Mutating a minibinder against an abortive infection protein-like domain

The target is an abortive infection protein-like C-terminal domain-containing protein from Pseudomonadota.

Target sequence: MNEYLLHDPSWNGPLIVAVQRAITETFSKSDWNEVGHLTGLHAYITSHKRLLRSLDWGDPDYTDCVFEVITRLQHHNGQALALLIEHPKVLPLLEVSVPSHLHQLGVSVGHVRAVAPSLSASEVVRRALTDADQLIETNGAQSAVDRLHTAMHGYLKAECAAASIAIPPDATLTQAFKALRTNHPALADLGAHTTDVAKVLQSFASVLDALNTVRNHGSVAHPNEHLIEAPEAFLFVNAVRTLFHYLNNKLGH

Starting binder sequence: MSPNEKLFKRLLKKYDEAEDEYKPAFLGMMKAAAVFWMDRETLFRFLDADDEEKVEIAREVVEEL

Structure prediction before any mutation:
Amino acid sequence: MNEYLLHDPSWNGPLIVAVQRAITETFSKSDWNEVGHLTGLHAYITSHKRLLRSLDWGDPDYTDCVFEVITRLQHHNGQALALLIEHPKVLPLLEVSVPSHLHQLGVSVGHVRAVAPSLSASEVVRRALTDADQLIETNGAQSAVDRLHTAMHGYLKAECAAASIAIPPDATLTQAFKALRTNHPALADLGAHTTDVAKVLQSFASVLDALNTVRNHGSVAHPNEHLIEAPEAFLFVNAVRTLFHYLNNKLGH
Amino acid sequence: MSPNEKLFKRLLKKYDEAEDEYKPAFLGMMKAAAVFWMDRETLFRFLDADDEEKVEIAREVVEEL
């Protein structure tokens, strides 16, 4: 990791904001305890008047508490920001929000490659992600999730085909992702914590296969429930965005 | 209760109420939602478990809320 950029206050502002947002969205009390022990500031974290209390209650000042704690960690431990960036719950979300910062730092981002464009498959996913947020609000969760699944499944199959990776004709999204992850040379070494990052990404791929089961039964003999509502749809959007941006950066697109 | 805790608890309830053919879908959603909520140690214990044990872990974690 490029430590000069990492600690440059004229450059690292958007990165610190992205880390704060990722932590706000994903950290449990136990994640904070772990980070406290790893950074040497466990007493500070656990005695903070608002951090863990605002987390537990879902209070709006939690986000400010997270900023304050990150700033204190950074001041007292020069490795703290790097530890947070590489955290397996944080890093995939940073690939979505600040991919160019991660690239300049040399963190979990593949080299930019001169490759033949697969722009139509990538562009279908980008358009589906753009439309999904509005569709959840206007047309309902299931429409947005259907478009994301179709787009991402097509992208994964196209990337397997471009790399000459054989998959079954009826491969699920999760099967296509696993084949790509296992067999594509650009994905062979994902850096530190490779196994943990891979499990996180596989969990996001698994949620998208869940859509196929629900979508296929929406009009069948067992149609009594709206199985996908806005909370599930936002989970799907976040999973697709993370998985797509991670792959797009690694594959040089 | 945090929004991520509410989401995970909601998915477990949907899993419990779902017909058997839909249960794998809600378990799959719980895997992704766990990334946004579970501590690292519990997360990877959950992800590495078989499906029956995953549900047991999910119940333990939700019951502590």
């Amino acid at each position: 990791m490029n430590e000069y950029l990492l600690h440059d206050p004229s450059w690292n502002g958007p990165l610190i904001v992205a880390v704060q947002r990722a932590i706000t969205e994903t950290f449990s009390k136990s994640d904070w305890n772990e980070v406290g022990h790893l950074t040497g500031l466990h007493a500070y974290i656990t005695s903070h008047k608002r951090l863990l209390r605002s987390l537990d209650w879902g209070d709006p000042d939690y986000t400010d508490c997270v900023f304050e704690v990150i700033t204190r960690l950074q001041h007292h431990n020069g490795q703290a920001l790097a530890l947070l960036i590489e955290h397996p719950k944080v890093l995939p979300l940073l690939e979505v929000s600040v991919p160019s910062h991660l690239h300049q730092l040399g963190v979990s981002v593949g080299h930019v490659r001169a490759v033949a464009p697969s722009l139509s498959a990538s562009e279908v996913v980008r358009r589906a992600l753009t439309d999904a947020d509005q569709l959840i609000e206007t047309n309902g969760a299931q429409s947005a999730v259907d478009r994301l699944h179709t787009a991402m499944h097509g992208y994964l199959k196209a990337e397997c085909a471009a790399a000459s990776i054989a998959i079954p004709p009826d491969a699920t999204l999760t099967q296509a992702f696993k084949a790509l992850r296992t067999n594509h040379p650009a994905l062979a070494d994902l850096g530190a914590h490779t196994t943990d990052v891979a499990k996180v990404l596989q969990s996001f791929a698994s949620v998208l296969d869940a859509l196929n089961t629900v979508r296929n039964h929406g009009s069948v003999a067992h149609p009594n429930e709206h199985l996908i509502e806005a909370p599930e749809a936002f989970l799907f959007v976040n999973a697709v965005r993370t998985l797509f941006h991670y792959l797009n950066n690694k594959l040089g697109h | 209760m945090s929004p991520n805790e509410k989401l995970f608890k909601r998915l477990l309830k949907k899993y419990d109420e779902a017909e058997d053919e839909y249960k794998p879908a809600f378990l799959g959603m719980m895997k992704a939602a766990a990334v946004f909520w579970m501590d690292r140690e519990t997360l990877f214990r959950f992800l590495d478990a078989d499906d029956e044990e995953k549900v047991e872990i999910a119940r333990e974690v939700v019951e502590e809320l």

Every structure here is a computer model, and every binding effect is predicted from those models rather than measured.

How does R40L, in the binder's third helix, compare with the starting design? It is predicted to bind worse. R40 forms a salt bridge with the target's D196, while leucine has no charge to offer and finds no steady partner. The binder's K31 gains a hydrogen bond to the target's S206, apparently too little to compensate. The starting design remains the current lead, on which each variant is built.

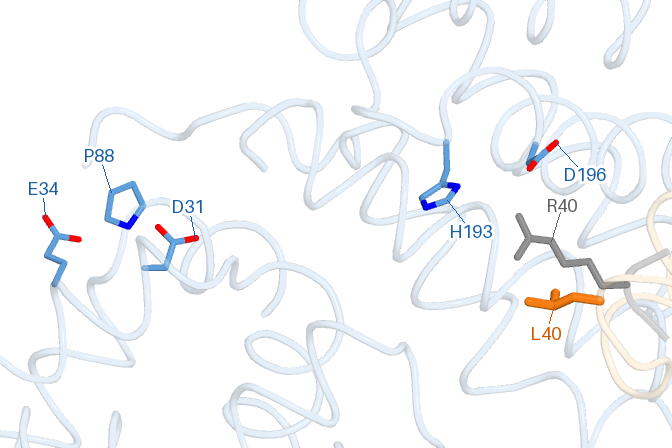
R40L near the target's D196 and H193, with the old side chain in gray, the new one in orange and target residues in blue. Only one of the repeated predictions is pictured each time, with dashes for its possible hydrogen bonds; some don't hold up in repeat predictions, and the text doesn't count them.

Would Y22L in the second helix, together with F44D in the third, mature affinity? No, predicted affinity erodes. Leucine touches the target's V214 and H217 but gives up tyrosine's hydrogen bond to H217 and its contact with L227. F44 lies against the target's D196, K199 and V200, and aspartate replaces that packing with a negative charge beside the negative D196. Repulsion is a plausible culprit, though either mutation could contribute.

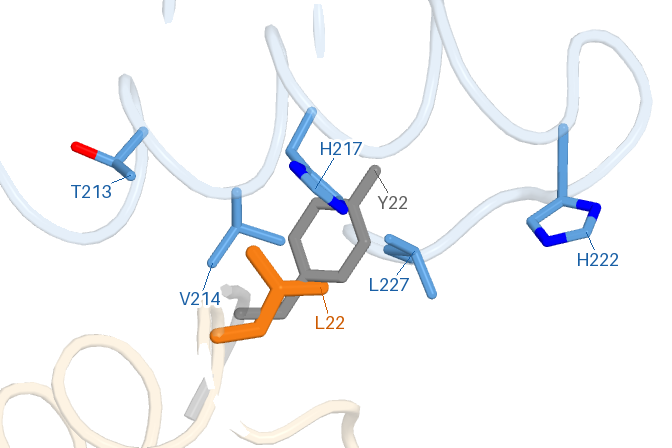
Y22L beside the target's V214, H217 and L227.

Does V35I, in the second helix, cost us anything? No, modelled binding holds. Both branched, nonpolar side chains rest on the target's V200 and F204. The binder's A25, M29 and L47 lose some contact, and with no net benefit, valine stays.

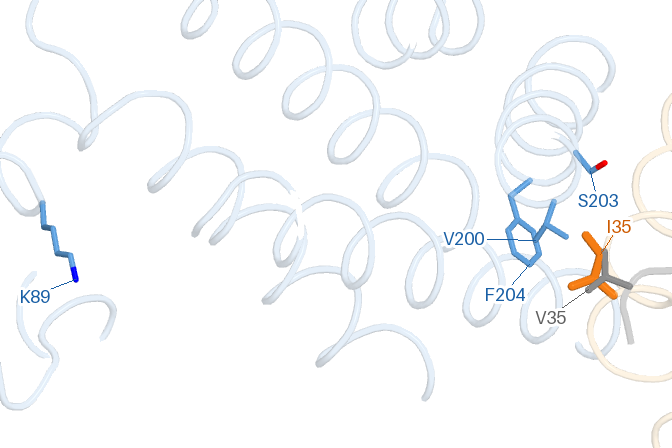
V35I beside the target's V200 and F204.

Should M38F, in the loop after the second helix, count as a gain-of-binding variant? No, it is predicted to be neutral. Neither methionine nor phenylalanine touches the target steadily, which probably explains the indifference. The current lead keeps methionine.

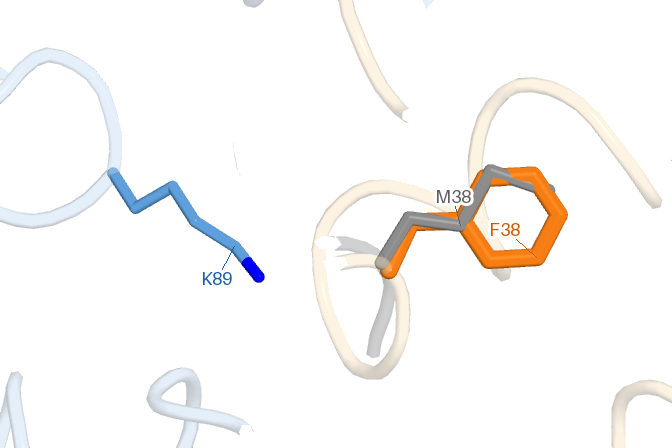
M38F with the target's K89.

With M38R at that same position, how does the binder compare with the current lead? It is predicted to bind far worse. The model no longer places the binder confidently, and since M38 has no steady contact to lose, contacts don't explain this. Given that phenylalanine is tolerated, the positive charge may be the trouble.

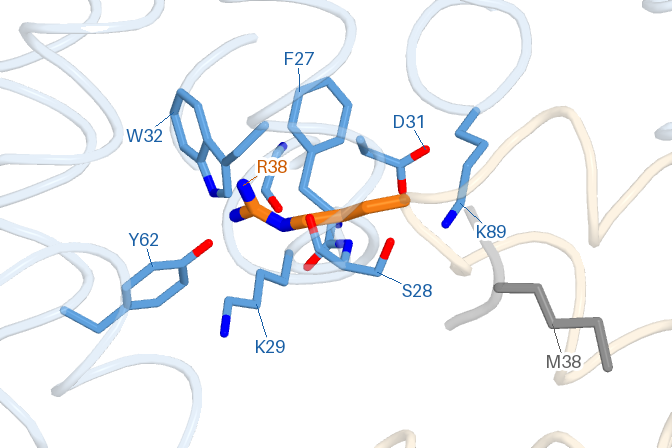
M38R with nearby target residues including K29, D31 and K89.

Is L11N, in the first helix, an affinity-maturing change? No, computed affinity drops, and the binder's placement becomes uncertain. L11 only grazes the target's E232 and L235. It may matter more for holding the binder's helices together, a job that suits polar asparagine poorly.

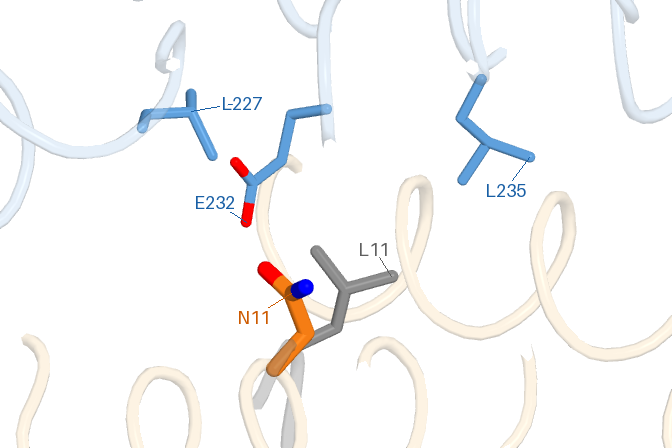
L11N near the target's E232 and L235.

Is there a price for combining L11A with E21D, in the loop before the second helix? Yes, a large loss of binding is predicted, with no reliable pose. Alanine removes most of the leucine side chain. E21 hydrogen-bonds to the target's H217, and aspartate keeps the charge but has less reach. Either shortening could be responsible.

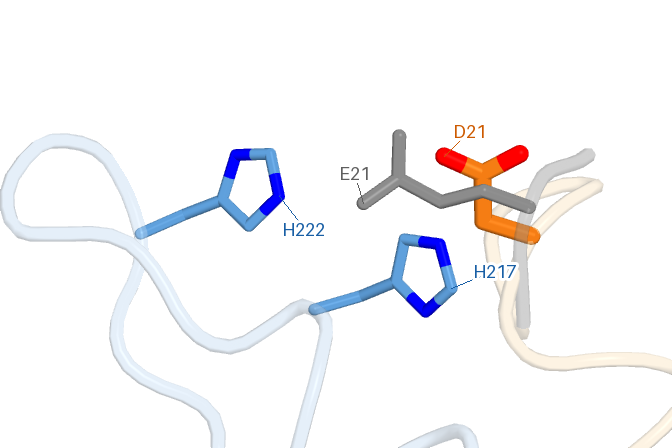
E21D near the target's H217 and H222.

Does F36N, in the second helix, make a gain-of-binding variant? No, it is expected to lose binding. F36 nestles against the target's F204, L235 and N238, a largely nonpolar patch well suited to an aromatic ring. With the smaller, polar asparagine, the model cannot settle on a pose, suggesting that the ring is an anchor.

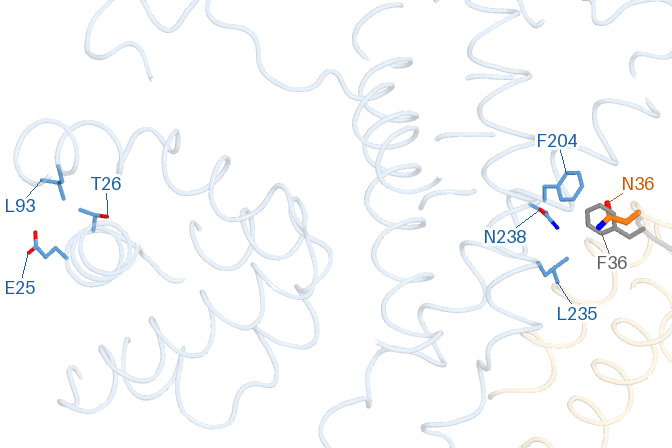
F36N beside the target's F204, L235 and N238.

How does the binder fare with K31E and F36S, both in the second helix? Predicted binding is far worse, and there is no dependable pose. K31E reverses the charge of a side chain lying against the target's S203, while F36S strips the ring from the F204 and L235 patch. That fits the asparagine result, though the two mutations' effects can't be separated.

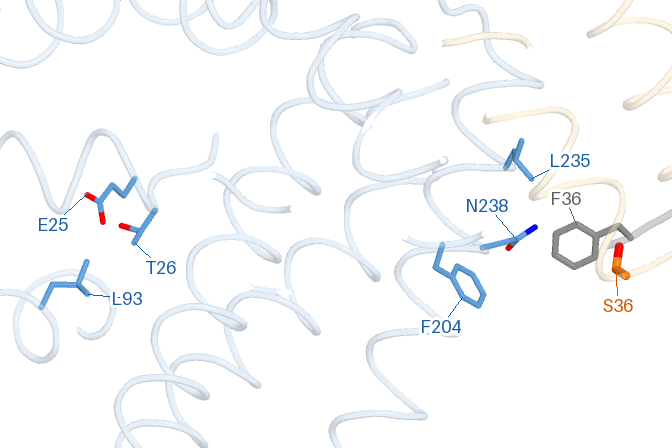
F36S beside the target's F204, L235 and N238.

Would Y22V and G28A, both in the second helix, mature affinity? Yes, predicted affinity rises. Valine gives up the hydrogen bond to the target's H217 but still touches H217 and L227. G28 skims the target's S203 and V207, and alanine lightly meets S206, V207 and A210. Alanine also favors a helix more than glycine does, which may help. Elsewhere, the binder's K14 gains a hydrogen bond to the backbone of the target's L227, while the binder's A25 and M29 shed some packing. Credit belongs to the pair, and both mutations enter the current lead.

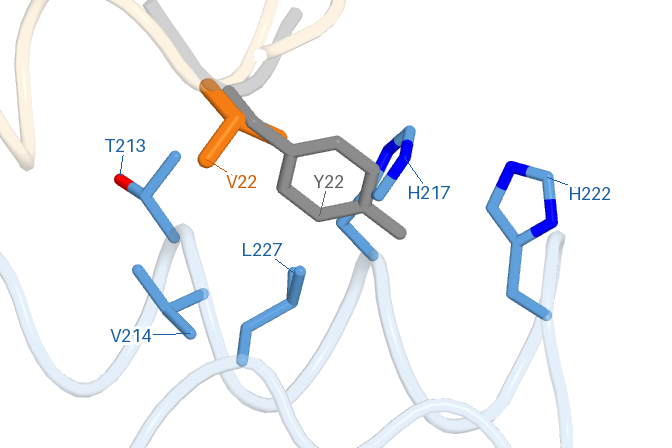
Y22V beside the target's V214, H217 and L227.

Does K31S, in the second helix, cost us anything? Yes, modelled binding falls sharply, and the pose becomes uncertain. In the current lead, K31 only brushes the target's S203 and S206, too little to explain the result. Its length, its charge or its support for the helix might matter.

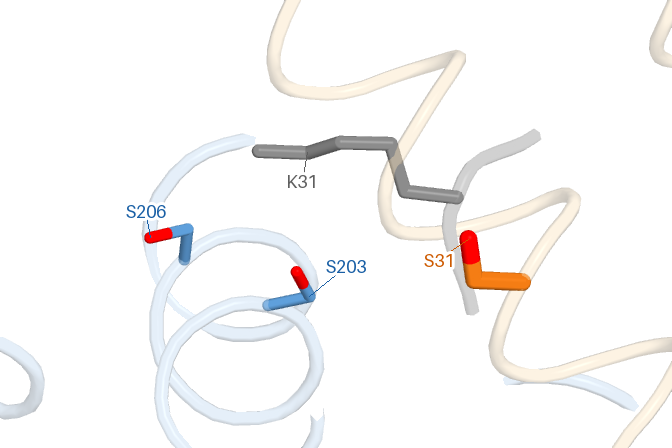
K31S near the target's S203 and S206.

Should A33T, in the same helix, be considered a gain-of-binding variant? No, it is predicted to lose binding. Alanine sits snugly on the target's L235, whereas the bigger threonine hardly reaches it. The K14 hydrogen bond also disappears, along with some packing by the binder's M29 and L47. A branched, polar side chain may nudge the helix out of position.

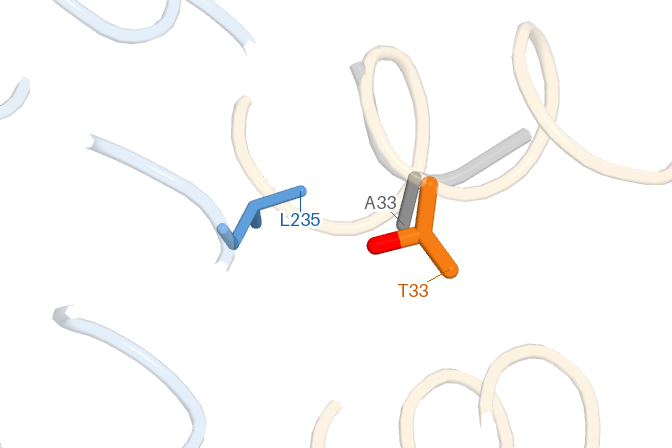
A33T beside the target's L235.

Following D48Q, in the third helix, how does binding compare with the current lead? It is predicted to be far worse. D48 forms a salt bridge with the target's K199. Glutamine still touches that lysine but cannot pair with its charge, and the binder's K14 loses its hydrogen bond too. The negative charge seems to be what counts here.

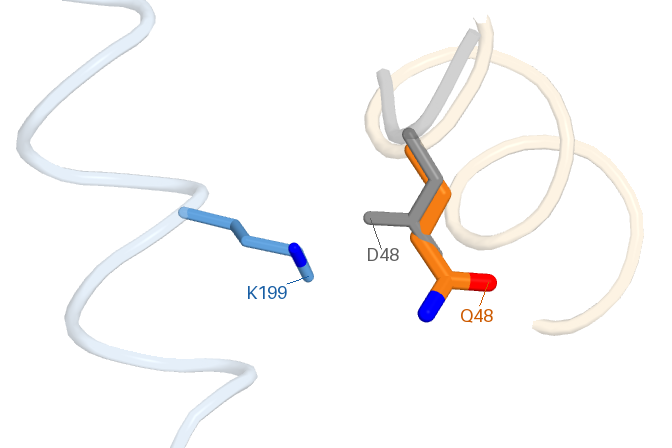
D48Q beside the target's K199.

Is A25L, in the second helix, an affinity-maturing change? Yes, computed affinity improves. Alanine rests only on the target's A210, while leucine extends to L211 and L227 as well, and the binder's A32 gains contact with the target's L235. Covering this nonpolar surface appears to outweigh losing the K14 hydrogen bond and the contact between the binder's V22 and the target's H217. A25L joins the current lead.

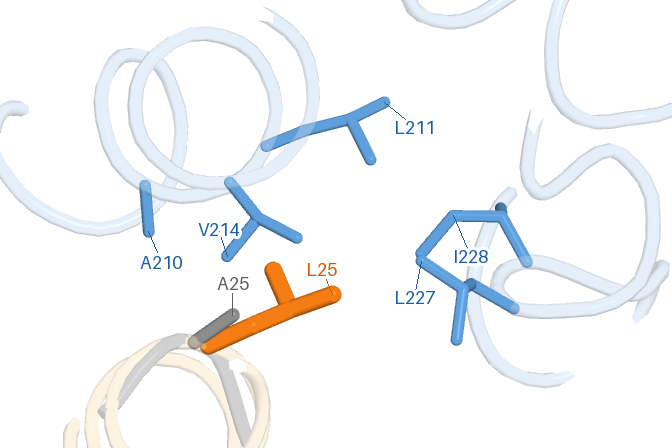
A25L among the target's A210, L211, V214 and L227.

Do V22T and A33L, both in the second helix, come at a cost? Yes, predicted binding falls a long way. Each position keeps its partner, the target's L227 and L235 respectively, but threonine brings a hydroxyl to a greasy surface and leucine adds bulk where alanine already fits. The binder's L25 gains the target's V214, while M29 loses the target's V207 and A32 loses L235. Crowding at position 33 would agree with A33T, though V22T may share the blame.

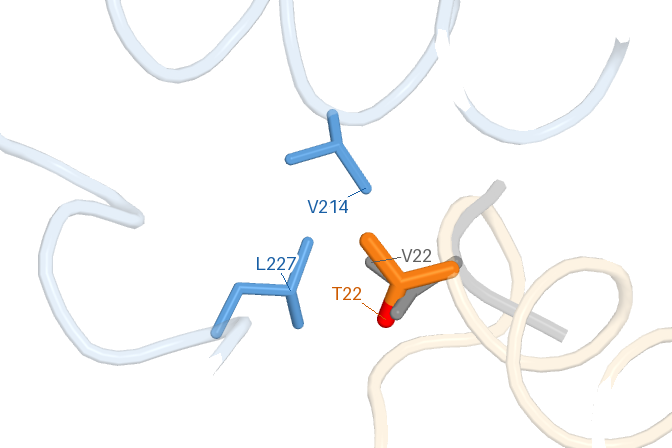
V22T beside the target's V214 and L227.

Should E21T, in the loop before the second helix, count as a gain-of-binding variant? Yes, it is predicted to gain binding. By now, E21 only skirts the target's V214, H217, S219 and V220, and threonine just brushes V214 and S219. Contacts don't explain the gain. Perhaps shedding an unpaired charge helps, or threonine steadies the start of the helix. The current lead takes on E21T.

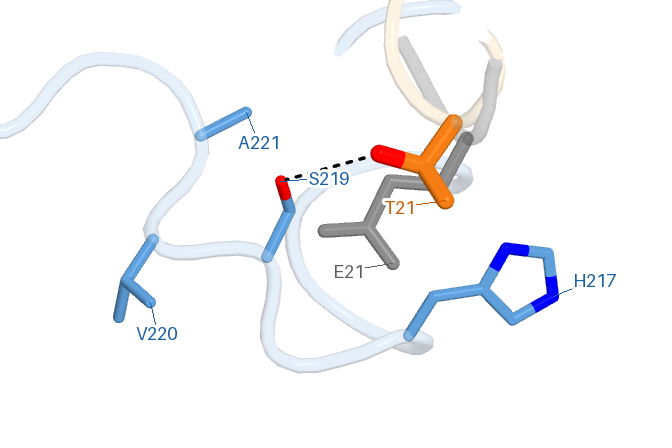
E21T near the target's H217, S219 and V220.

With A28G restoring glycine to the second helix, how does the binder compare? It is predicted to bind far worse. Alanine's methyl group now packs against the target's V207, which glycine scarcely touches, and a new contact between the binder's F26 and the target's L227 doesn't make up for it. This isolates the value of A28 in the current lead, probably a mix of packing and helix stability.

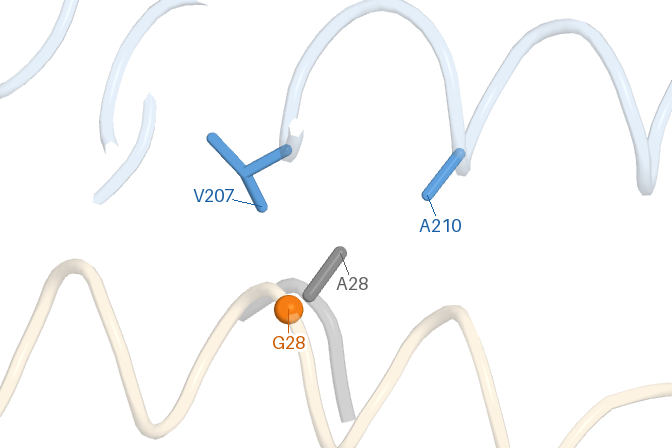
A28G beside the target's V207 and A210.

Would L25M and F36Y, both in the second helix, mature affinity? No, predicted affinity erodes badly. Methionine keeps the target's A210 and V214 and reaches I228, but loses L211 and L227. Tyrosine keeps the target's F204 and L235 but loses N238. The binder's A28 and A32 both come off the target's V207, although K14 gains a salt bridge with the target's E229. These modest swaps seem to unseat the helix, and neither can be singled out.

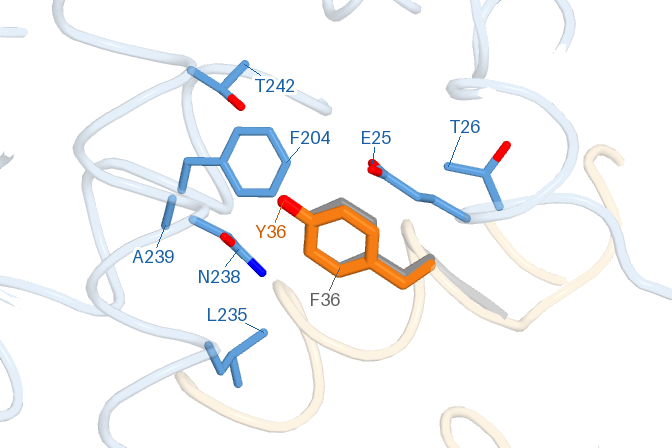
F36Y beside the target's F204, L235 and N238.

The best design overall carries E21T, Y22V, A25L and G28A. It is predicted to bind far better than the starting design, with a confidently modelled interface.

Final binder sequence: MSPNEKLFKRLLKKYDEAEDTVKPLFLAMMKAAAVFWMDRETLFRFLDADDEEKVEIAREVVEEL

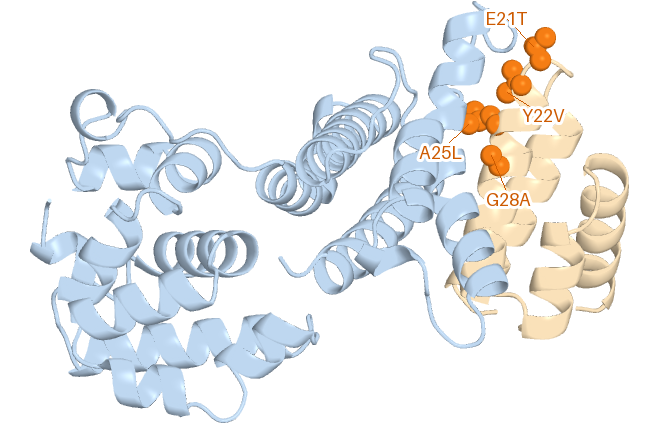
The final complex, with the target in pale blue, the binder in pale orange and side chains that differ from the start as orange spheres.

What does this target want from a binder? The predictions favor a closely fitted, nonpolar face on the second helix. Leucine at binder position 25 covers the target's A210, L211, V214 and L227, with the binder's V22 alongside. Alanines at 28, 32 and 33 sit close against the target's V207 and L235, and the binder's M29, untested here, spans the target's V207, I228, L235 and F236. Position 35 accepts valine or isoleucine against the target's V200 and F204, while position 36 does best with phenylalanine.

Around that face, the models favor complementary charges. The binder's D48 pairs with the target's K199, next to the packing from the binder's F44 and L47, and the binder's R10 pairs with the target's E229 and E232. They also favor threonine at 21 and keeping L11, K31 and R40, although none is a firm contact in the final model.

The predictions argue against glycine at 28, larger residues at 33, small polar residues at 36, arginine at 38 and a neutral residue at 48. An acid at 44, beside the target's D196, also looks risky, though it was only tried as part of a pair.